Client: What stands out at this site on the target, a putative Se/S carrier protein-like domain-containing protein from Bacillota?

Consultant: A tyrosine at the end of a helix, beside a glycine-containing loop and an acidic stretch. All structures and binding effects here are computational predictions, not experimental measurements.

Client: The target sequence is: MELYIITFKHGSYAVAAYNKLQGYGVRNIRASQTPFSIKGECDMCIKAYGQDTLDIVLDECKGRYPVSNVYQEVNENSRTYYRLLS

The starting minibinder is: QISIEDLEELIESLQSAIRSNSDRSEDLRALYYLARLIFAELRRNPDATGTLTVRRVGGRLEVRFSVDDTSYPPVYFTNERQRNLVRRFLRRQ

A model of the two together, with the target as the first chain:
């Protein structure tokens, strides 16, 4: 199952969006610290597991919680890095 | 029980209702998202059984999805138009 990282203009948006979606019963999401390799600052993001979950997160966030970028976690040669998707 | 095809029809109806409804009901969005999650789960697991149950709870209509033995949180509708949308879908089953 693919892992997507959704970053926001401000970490408070990530927390707000996560809480709203979790309240609806949306599963396979986590509120987490943004990976250091993406942002060298302390910040919160949403992790979405699977494309269907990602699509739902983006639908709720559109016009409500300003998303900055979407990344996909890639595991290659025993290394983890994040590919920018949008 | 609810089939993948029935879910597809429900998802399309909910999407249309959300796009045409300027009041932006959170209850419609919640049901829409849950229907999409269950649709995706049933596609991944062909042996899984999806269930949609509807109960009258006071002046509200309670709608709940389940996959096998796992239930999702219920969605409640007090608005008559929204209740009629859900009832209309159920009658087609």
């Amino acid at each position: 199952m693919e892992l997507y990282i959704i970053t926001f203009k401000h970490g408070s948006y990530a927390v707000a969006a996560y809480n709203k979606l979790q309240g609806y019963g949306v599963r396979n999401i986590r509120a987490s610290q943004t990976p250091f390799s993406i942002k060298g600052e302390c910040d919160m993001c949403i992790k979405a597991y699977g494309q269907d979950t990602l699509d739902i997160v983006l639908d709720e966030c559109k016009g409500r919680y300003p998303v900055s970028n979407v990344y996909q976690e890639v595991n290659e040669n025993s290394r983890t890095y994040y590919r920018l998707l949008s | 029980q609810i089939s993948i095809e029935d879910l597809e029809e429900l998802i399309e109806s909910l999407q249309s209702a959300i796009r045409s409804n300027s009041d932006r009901s959170e209850d419609l969005r919640a049901l829409y998202y849950l229907a999409r999650l269950i649709f995706a789960e049933l596609r991944r697991n062909p042996d899984a059984t999806g269930t949609l149950t509807v109960r009258r709870v006071g002046g509200r209509l309670e709608v709940r999805f389940s996959v096998d033995d796992t239930s999702y949180p219920p969605v409640y509708f007090t608005n008559e138009r929204q209740r009629n949308l859900v009832r209309r879908f159920l009658r087609r089953q």

How does it sit?

Consultant: Its second helix lies across target Y24, V26 and I56, pairing charges with target K20, D52, D59 and E60. A binder loop meets target G25 and R27.

Client: Each variant alters the best binder so far, the baseline. What about A to M at position 40?

Consultant: Predicted affinity decreases sharply. Binder A40 rests against target D52, and the variant has no reliable placement. Methionine may be too long for that gap.

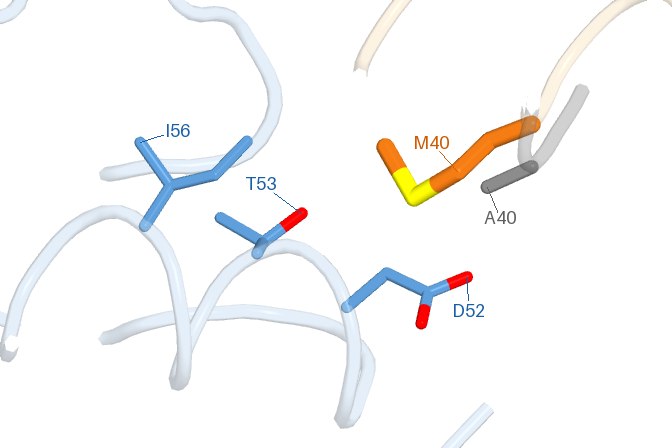
A to M at position 40 near target D52, T53 and I56, with the old side chain gray, the new orange and target residues blue. These views use one predicted model apiece and draw its polar contacts as dashes; the text counts only contacts that most of the models share.

Client: And L to Y at position 34?

Consultant: Computed binding goes far down. Binder L34 covers target G25, where the backbone is exposed. With tyrosine the docking is uncertain, suggesting a poorer fit than leucine's.

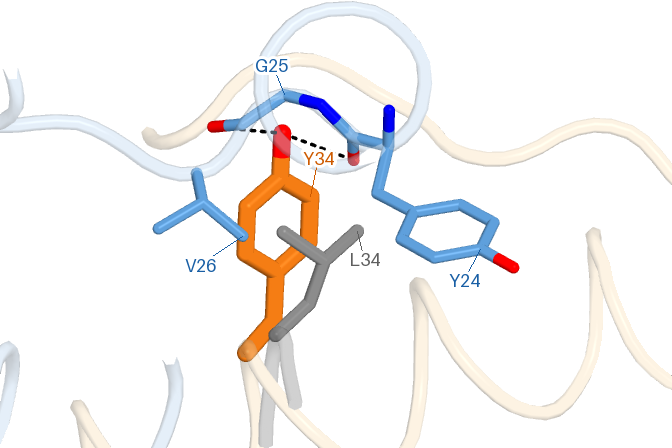
L to Y at position 34, with target Y24, G25 and V26.

Client: S to P at position 71?

Consultant: That is predicted to be advantageous, and becomes the baseline. Both residues hydrogen-bond through their backbone to target R27, so contacts don't explain the gain. Proline may stiffen the binder loop.

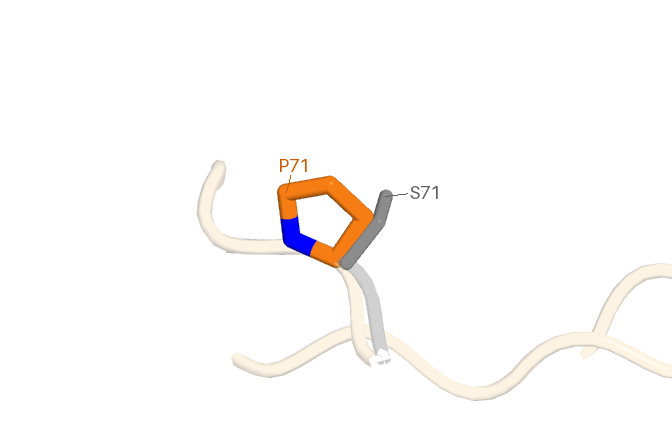
S to P at position 71, with no target residue near enough to draw.

Client: E to K at position 26, with L to V at position 34?

Consultant: Predicted affinity decreases steeply. Lysine still touches target Y24 but loses glutamate's salt bridge to target K20. The shorter valine leaves target G25 and only grazes Y24. Either loss could be responsible.

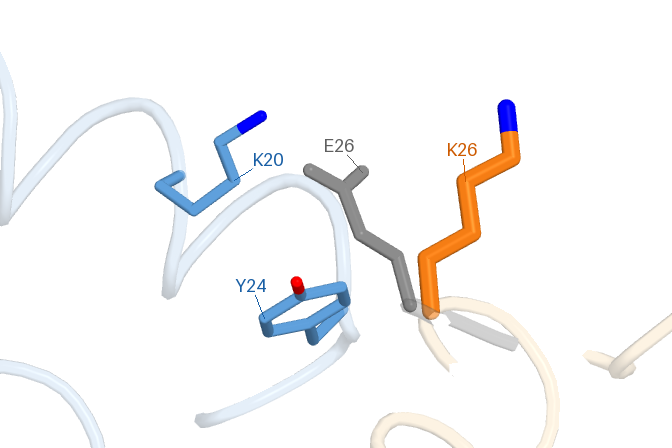
E to K at position 26, with target K20 and Y24.

Client: E to D at position 26?

Consultant: It is predicted to be tolerated, with little change, so the baseline stays. Aspartate keeps the target K20 bridge and adds a hydrogen bond to target Y24. Binder Y33 gains contact with target L21, while binder R44 loses its bridge to target D52, perhaps evening things out.

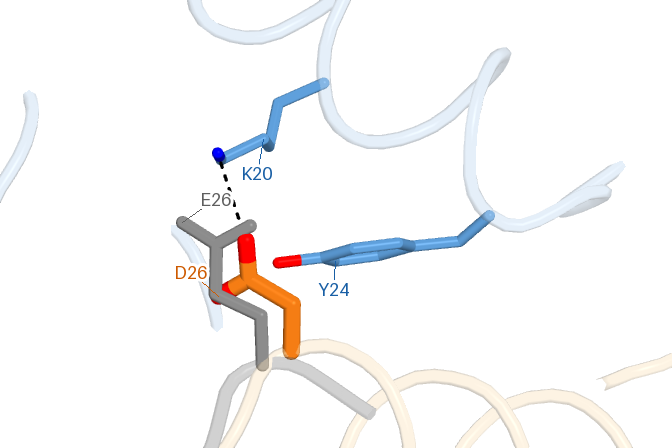
E to D at position 26, with target K20 and Y24.

Client: E to W at position 26?

Consultant: Computed binding goes down heavily, and the model cannot settle on a complex. A bulky, neutral ring cannot reproduce the salt bridge to target K20, a plausible cause.

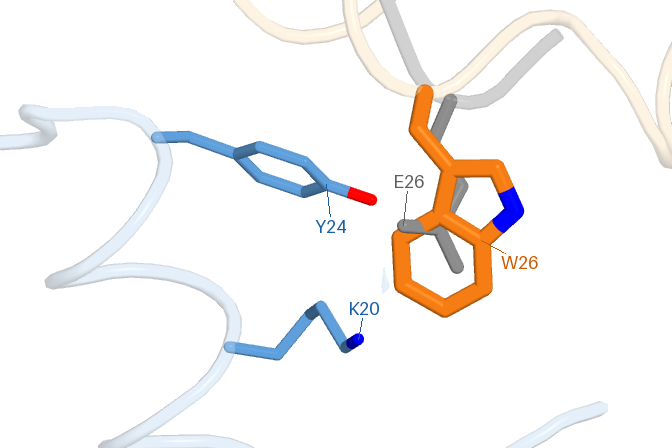
E to W at position 26, with target K20 and Y24.

Client: R to W at position 29, plus L to Y at position 37?

Consultant: The pair is predicted to be very damaging, leaving no trustworthy docking. Binder R29 normally bonds to target Y24 and E60, while binder L37 nestles against target V26 and I56. Losing charge or adding bulk could each hurt.

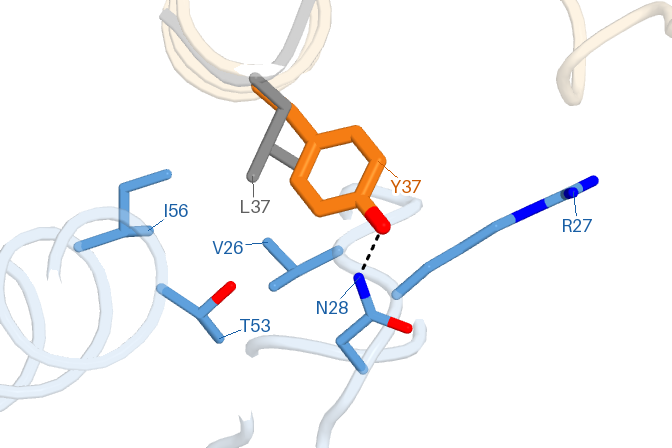
L to Y at position 37, with target V26, R27, N28, T53 and I56.

Client: E to L at position 26, and Y to F at position 72?

Consultant: Predicted affinity decreases greatly, and placement is unresolved. Leucine cannot pair with target K20, and phenylalanine removes the hydroxyl from the ring lying against target R27. The lost acid is suspect, but isn't isolated.

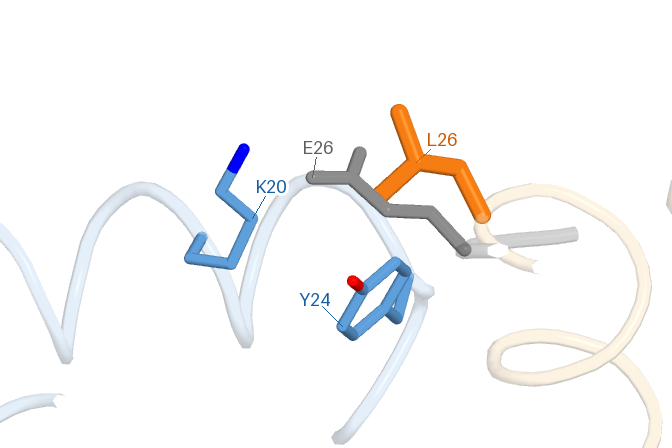
E to L at position 26, with target K20 and Y24.

Client: R to V at position 36, with L to H at position 37?

Consultant: Computed binding goes far down, with no dependable arrangement. Binder R36 lies along target I56 and bridges to target D59. Valine lacks that reach and charge, while histidine makes the neighbouring hydrophobic position polar. Both may contribute.

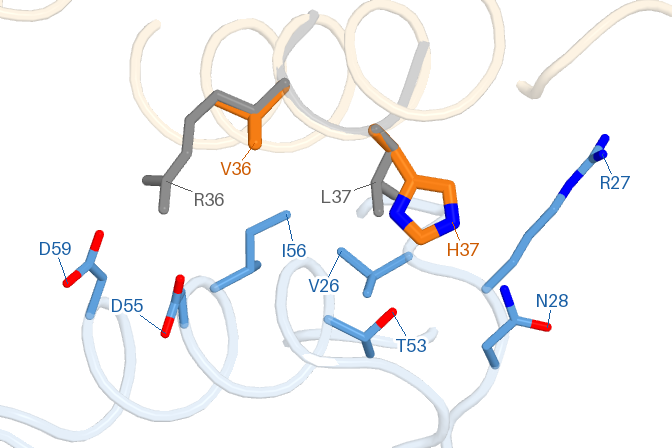
R to V at position 36 and L to H at position 37, overlaid on the baseline pose, with target V26, R27, N28, T53, D55, I56 and D59.

Client: R to A at position 36 alone?

Consultant: This is predicted to be severely damaging, and the docking becomes doubtful. Alanine is too short to cover target I56 and cannot pair with target D59, so arginine apparently matters in itself.

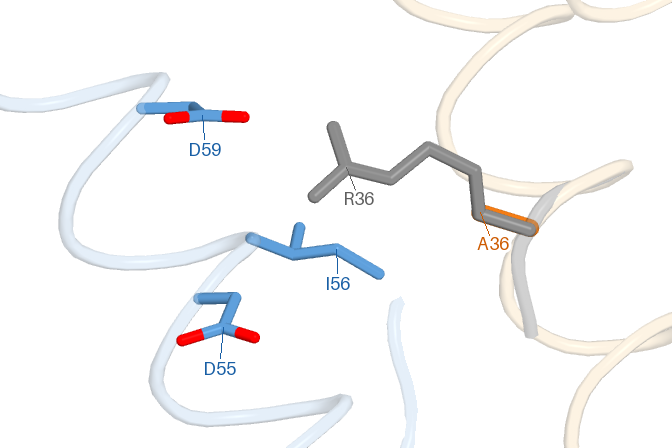
R to A at position 36, overlaid on the baseline pose, with target D55, I56 and D59.

Client: L to P at position 37?

Consultant: Predicted affinity decreases drastically, without a credible complex. Proline gives up leucine's reach toward target V26 and I56, and probably distorts the binder helix.

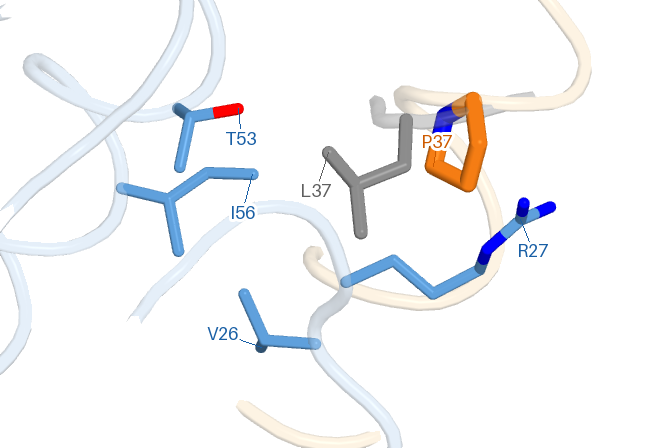
L to P at position 37, with target V26, R27, T53 and I56.

Client: A to L at position 30?

Consultant: Computed binding goes down a long way. Binder A30 sits against target Y24, and the variant finds no convincing placement. There may be room for little beyond a methyl group.

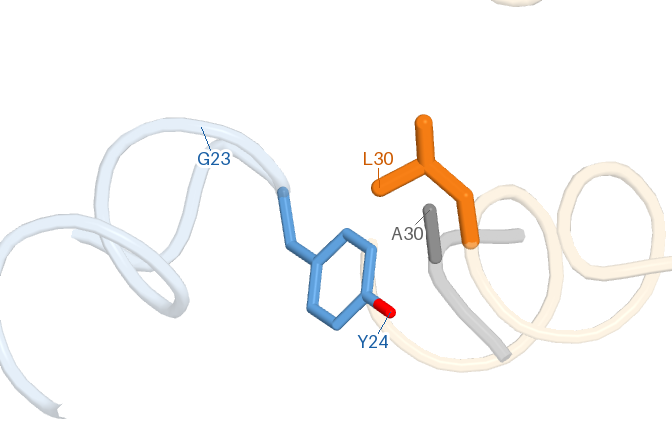
A to L at position 30, with target G23 and Y24.

Client: R to K at position 29, plus A to S at position 40?

Consultant: Together they are predicted to be highly damaging. Lysine keeps the target E60 bridge but loses arginine's hydrogen bond to target Y24 and its contact with target R64, whose like charge remains nearby. Serine hydrogen-bonds to target D52, while binder R44 loses its bridge there. Blame cannot be assigned from this pair.

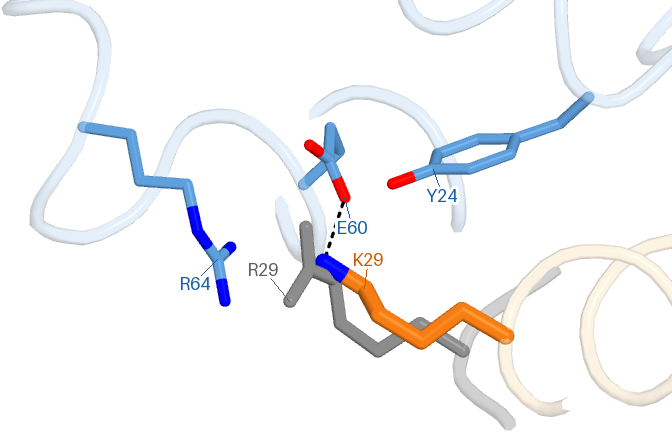
R to K at position 29, with target Y24, E60 and R64.

Client: R to Y at position 36, and P to V at position 73?

Consultant: Predicted affinity decreases sharply, and the binding mode is unclear. Tyrosine cannot form the salt bridge to target D59, and valine replaces the proline touching target G25. The result fits a need for arginine, though valine may contribute.

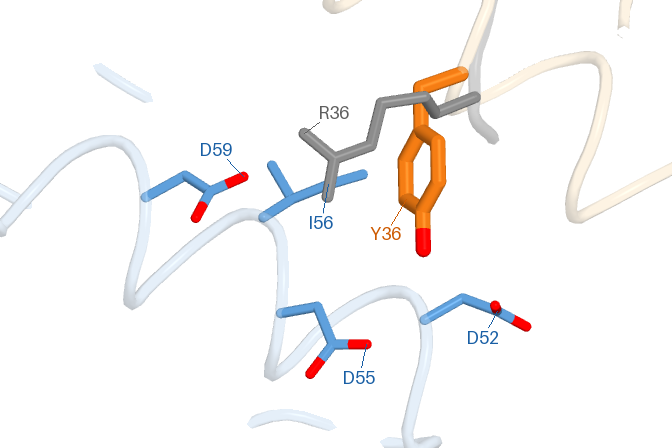
R to Y at position 36, overlaid on the baseline pose, with target D52, D55, I56 and D59.

Client: R to V at position 29, with L to F at position 34?

Consultant: Computed binding goes down steeply. Valine touches target Y24 without arginine's polar bonds, although binder R24 takes over the target E60 bridge. Phenylalanine still covers target G25, but binder L37 leaves target V26 and binder P71 loses its bond to target R27. The interface seems to shift, through either substitution or both.

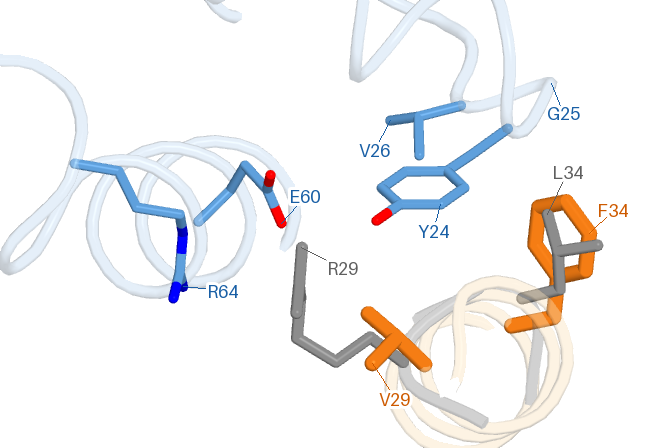
R to V at position 29 and L to F at position 34, with target Y24, G25, V26, E60 and R64.

Client: L to Y at position 37 by itself?

Consultant: It is predicted to be very damaging even alone. Tyrosine keeps target V26 but leaves I56, reaching R27 and hydrogen-bonding to N28. Meanwhile, binder R29 loses its hydrogen bond to target Y24, and binder Y33 its bond to the target E60 side chain. The larger ring probably displaces the helix.

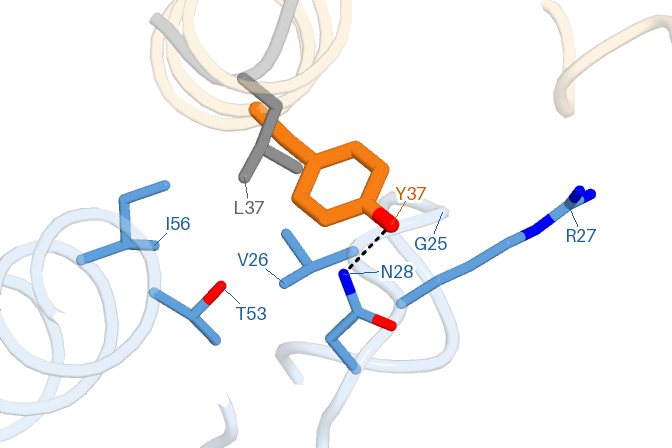
L to Y at position 37, with target G25, V26, R27, N28, T53 and I56.

Client: A to S at position 40 by itself?

Consultant: Predicted affinity decreases, though less than when paired with lysine at position 29, suggesting that lysine added harm. Serine keeps alanine's contact with target D52 and adds a hydrogen bond, which may not repay the cost of removing water from the hydroxyl.

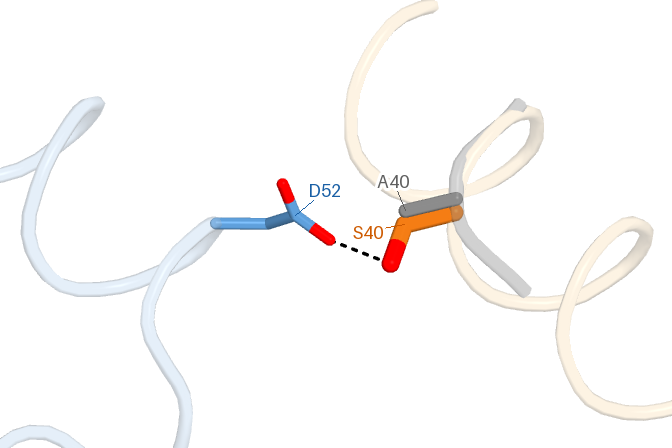
A to S at position 40, with target D52.

Client: D to S at position 27, with P to K at position 73?

Consultant: Computed binding goes up, making this the baseline. Neither residue at binder position 27 steadily touches the target. Lysine keeps proline's contact with target G25 and adds a hydrogen bond to the target G23 backbone, while binder Y33 gains target L21. The new bond may help, but neither substitution is isolated.

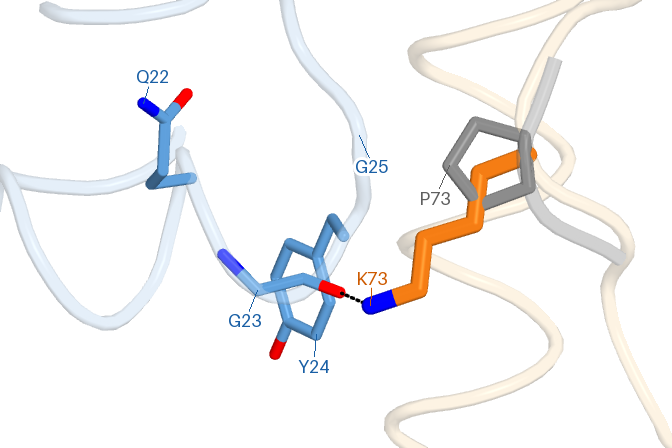
P to K at position 73, with target Q22, G23, Y24 and G25.

Client: Which design is best overall?

Consultant: That one, carrying S to P at position 71, D to S at position 27 and P to K at position 73. Its predicted affinity is far above the start's, with a confidently modelled interface.

Its sequence is: QISIEDLEELIESLQSAIRSNSDRSESLRALYYLARLIFAELRRNPDATGTLTVRRVGGRLEVRFSVDDTPYKPVYFTNERQRNLVRRFLRRQ

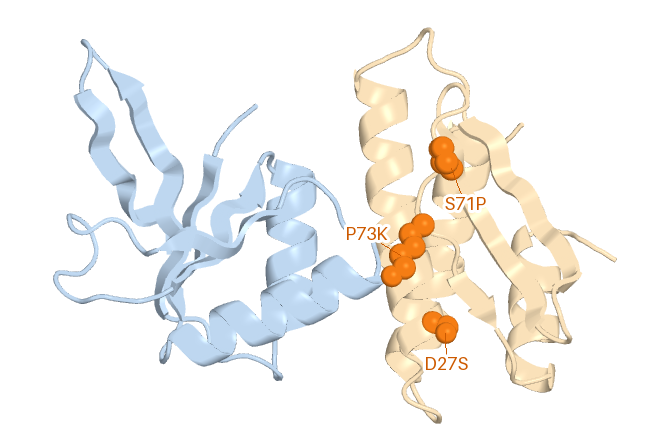
The final complex, with the target pale blue, the binder pale orange and side chains differing from the start as orange spheres.

Client: So what does this target want?

Consultant: The predictions favor a closely fitting helix with matched charges: an acid at binder position 26 for target K20, and arginines at 29 and 36 for target E60 and D59. They favor alanine at binder positions 30 and 40, and leucine at 34 and 37, over target G25 and the V26–I56 patch. Binder Y33, spanning the site's centre, and R44, paired with target D52, also carry contacts but are never varied.

In the binder loop, the predictions favor proline at 71, with Y72 retained against target R27, and lysine at 73 alongside serine at helix position 27. Avoid removing the paired charges, enlarging the alanines, or replacing the leucines with aromatics or proline. An extra hydrogen bond alone does not ensure better predicted binding.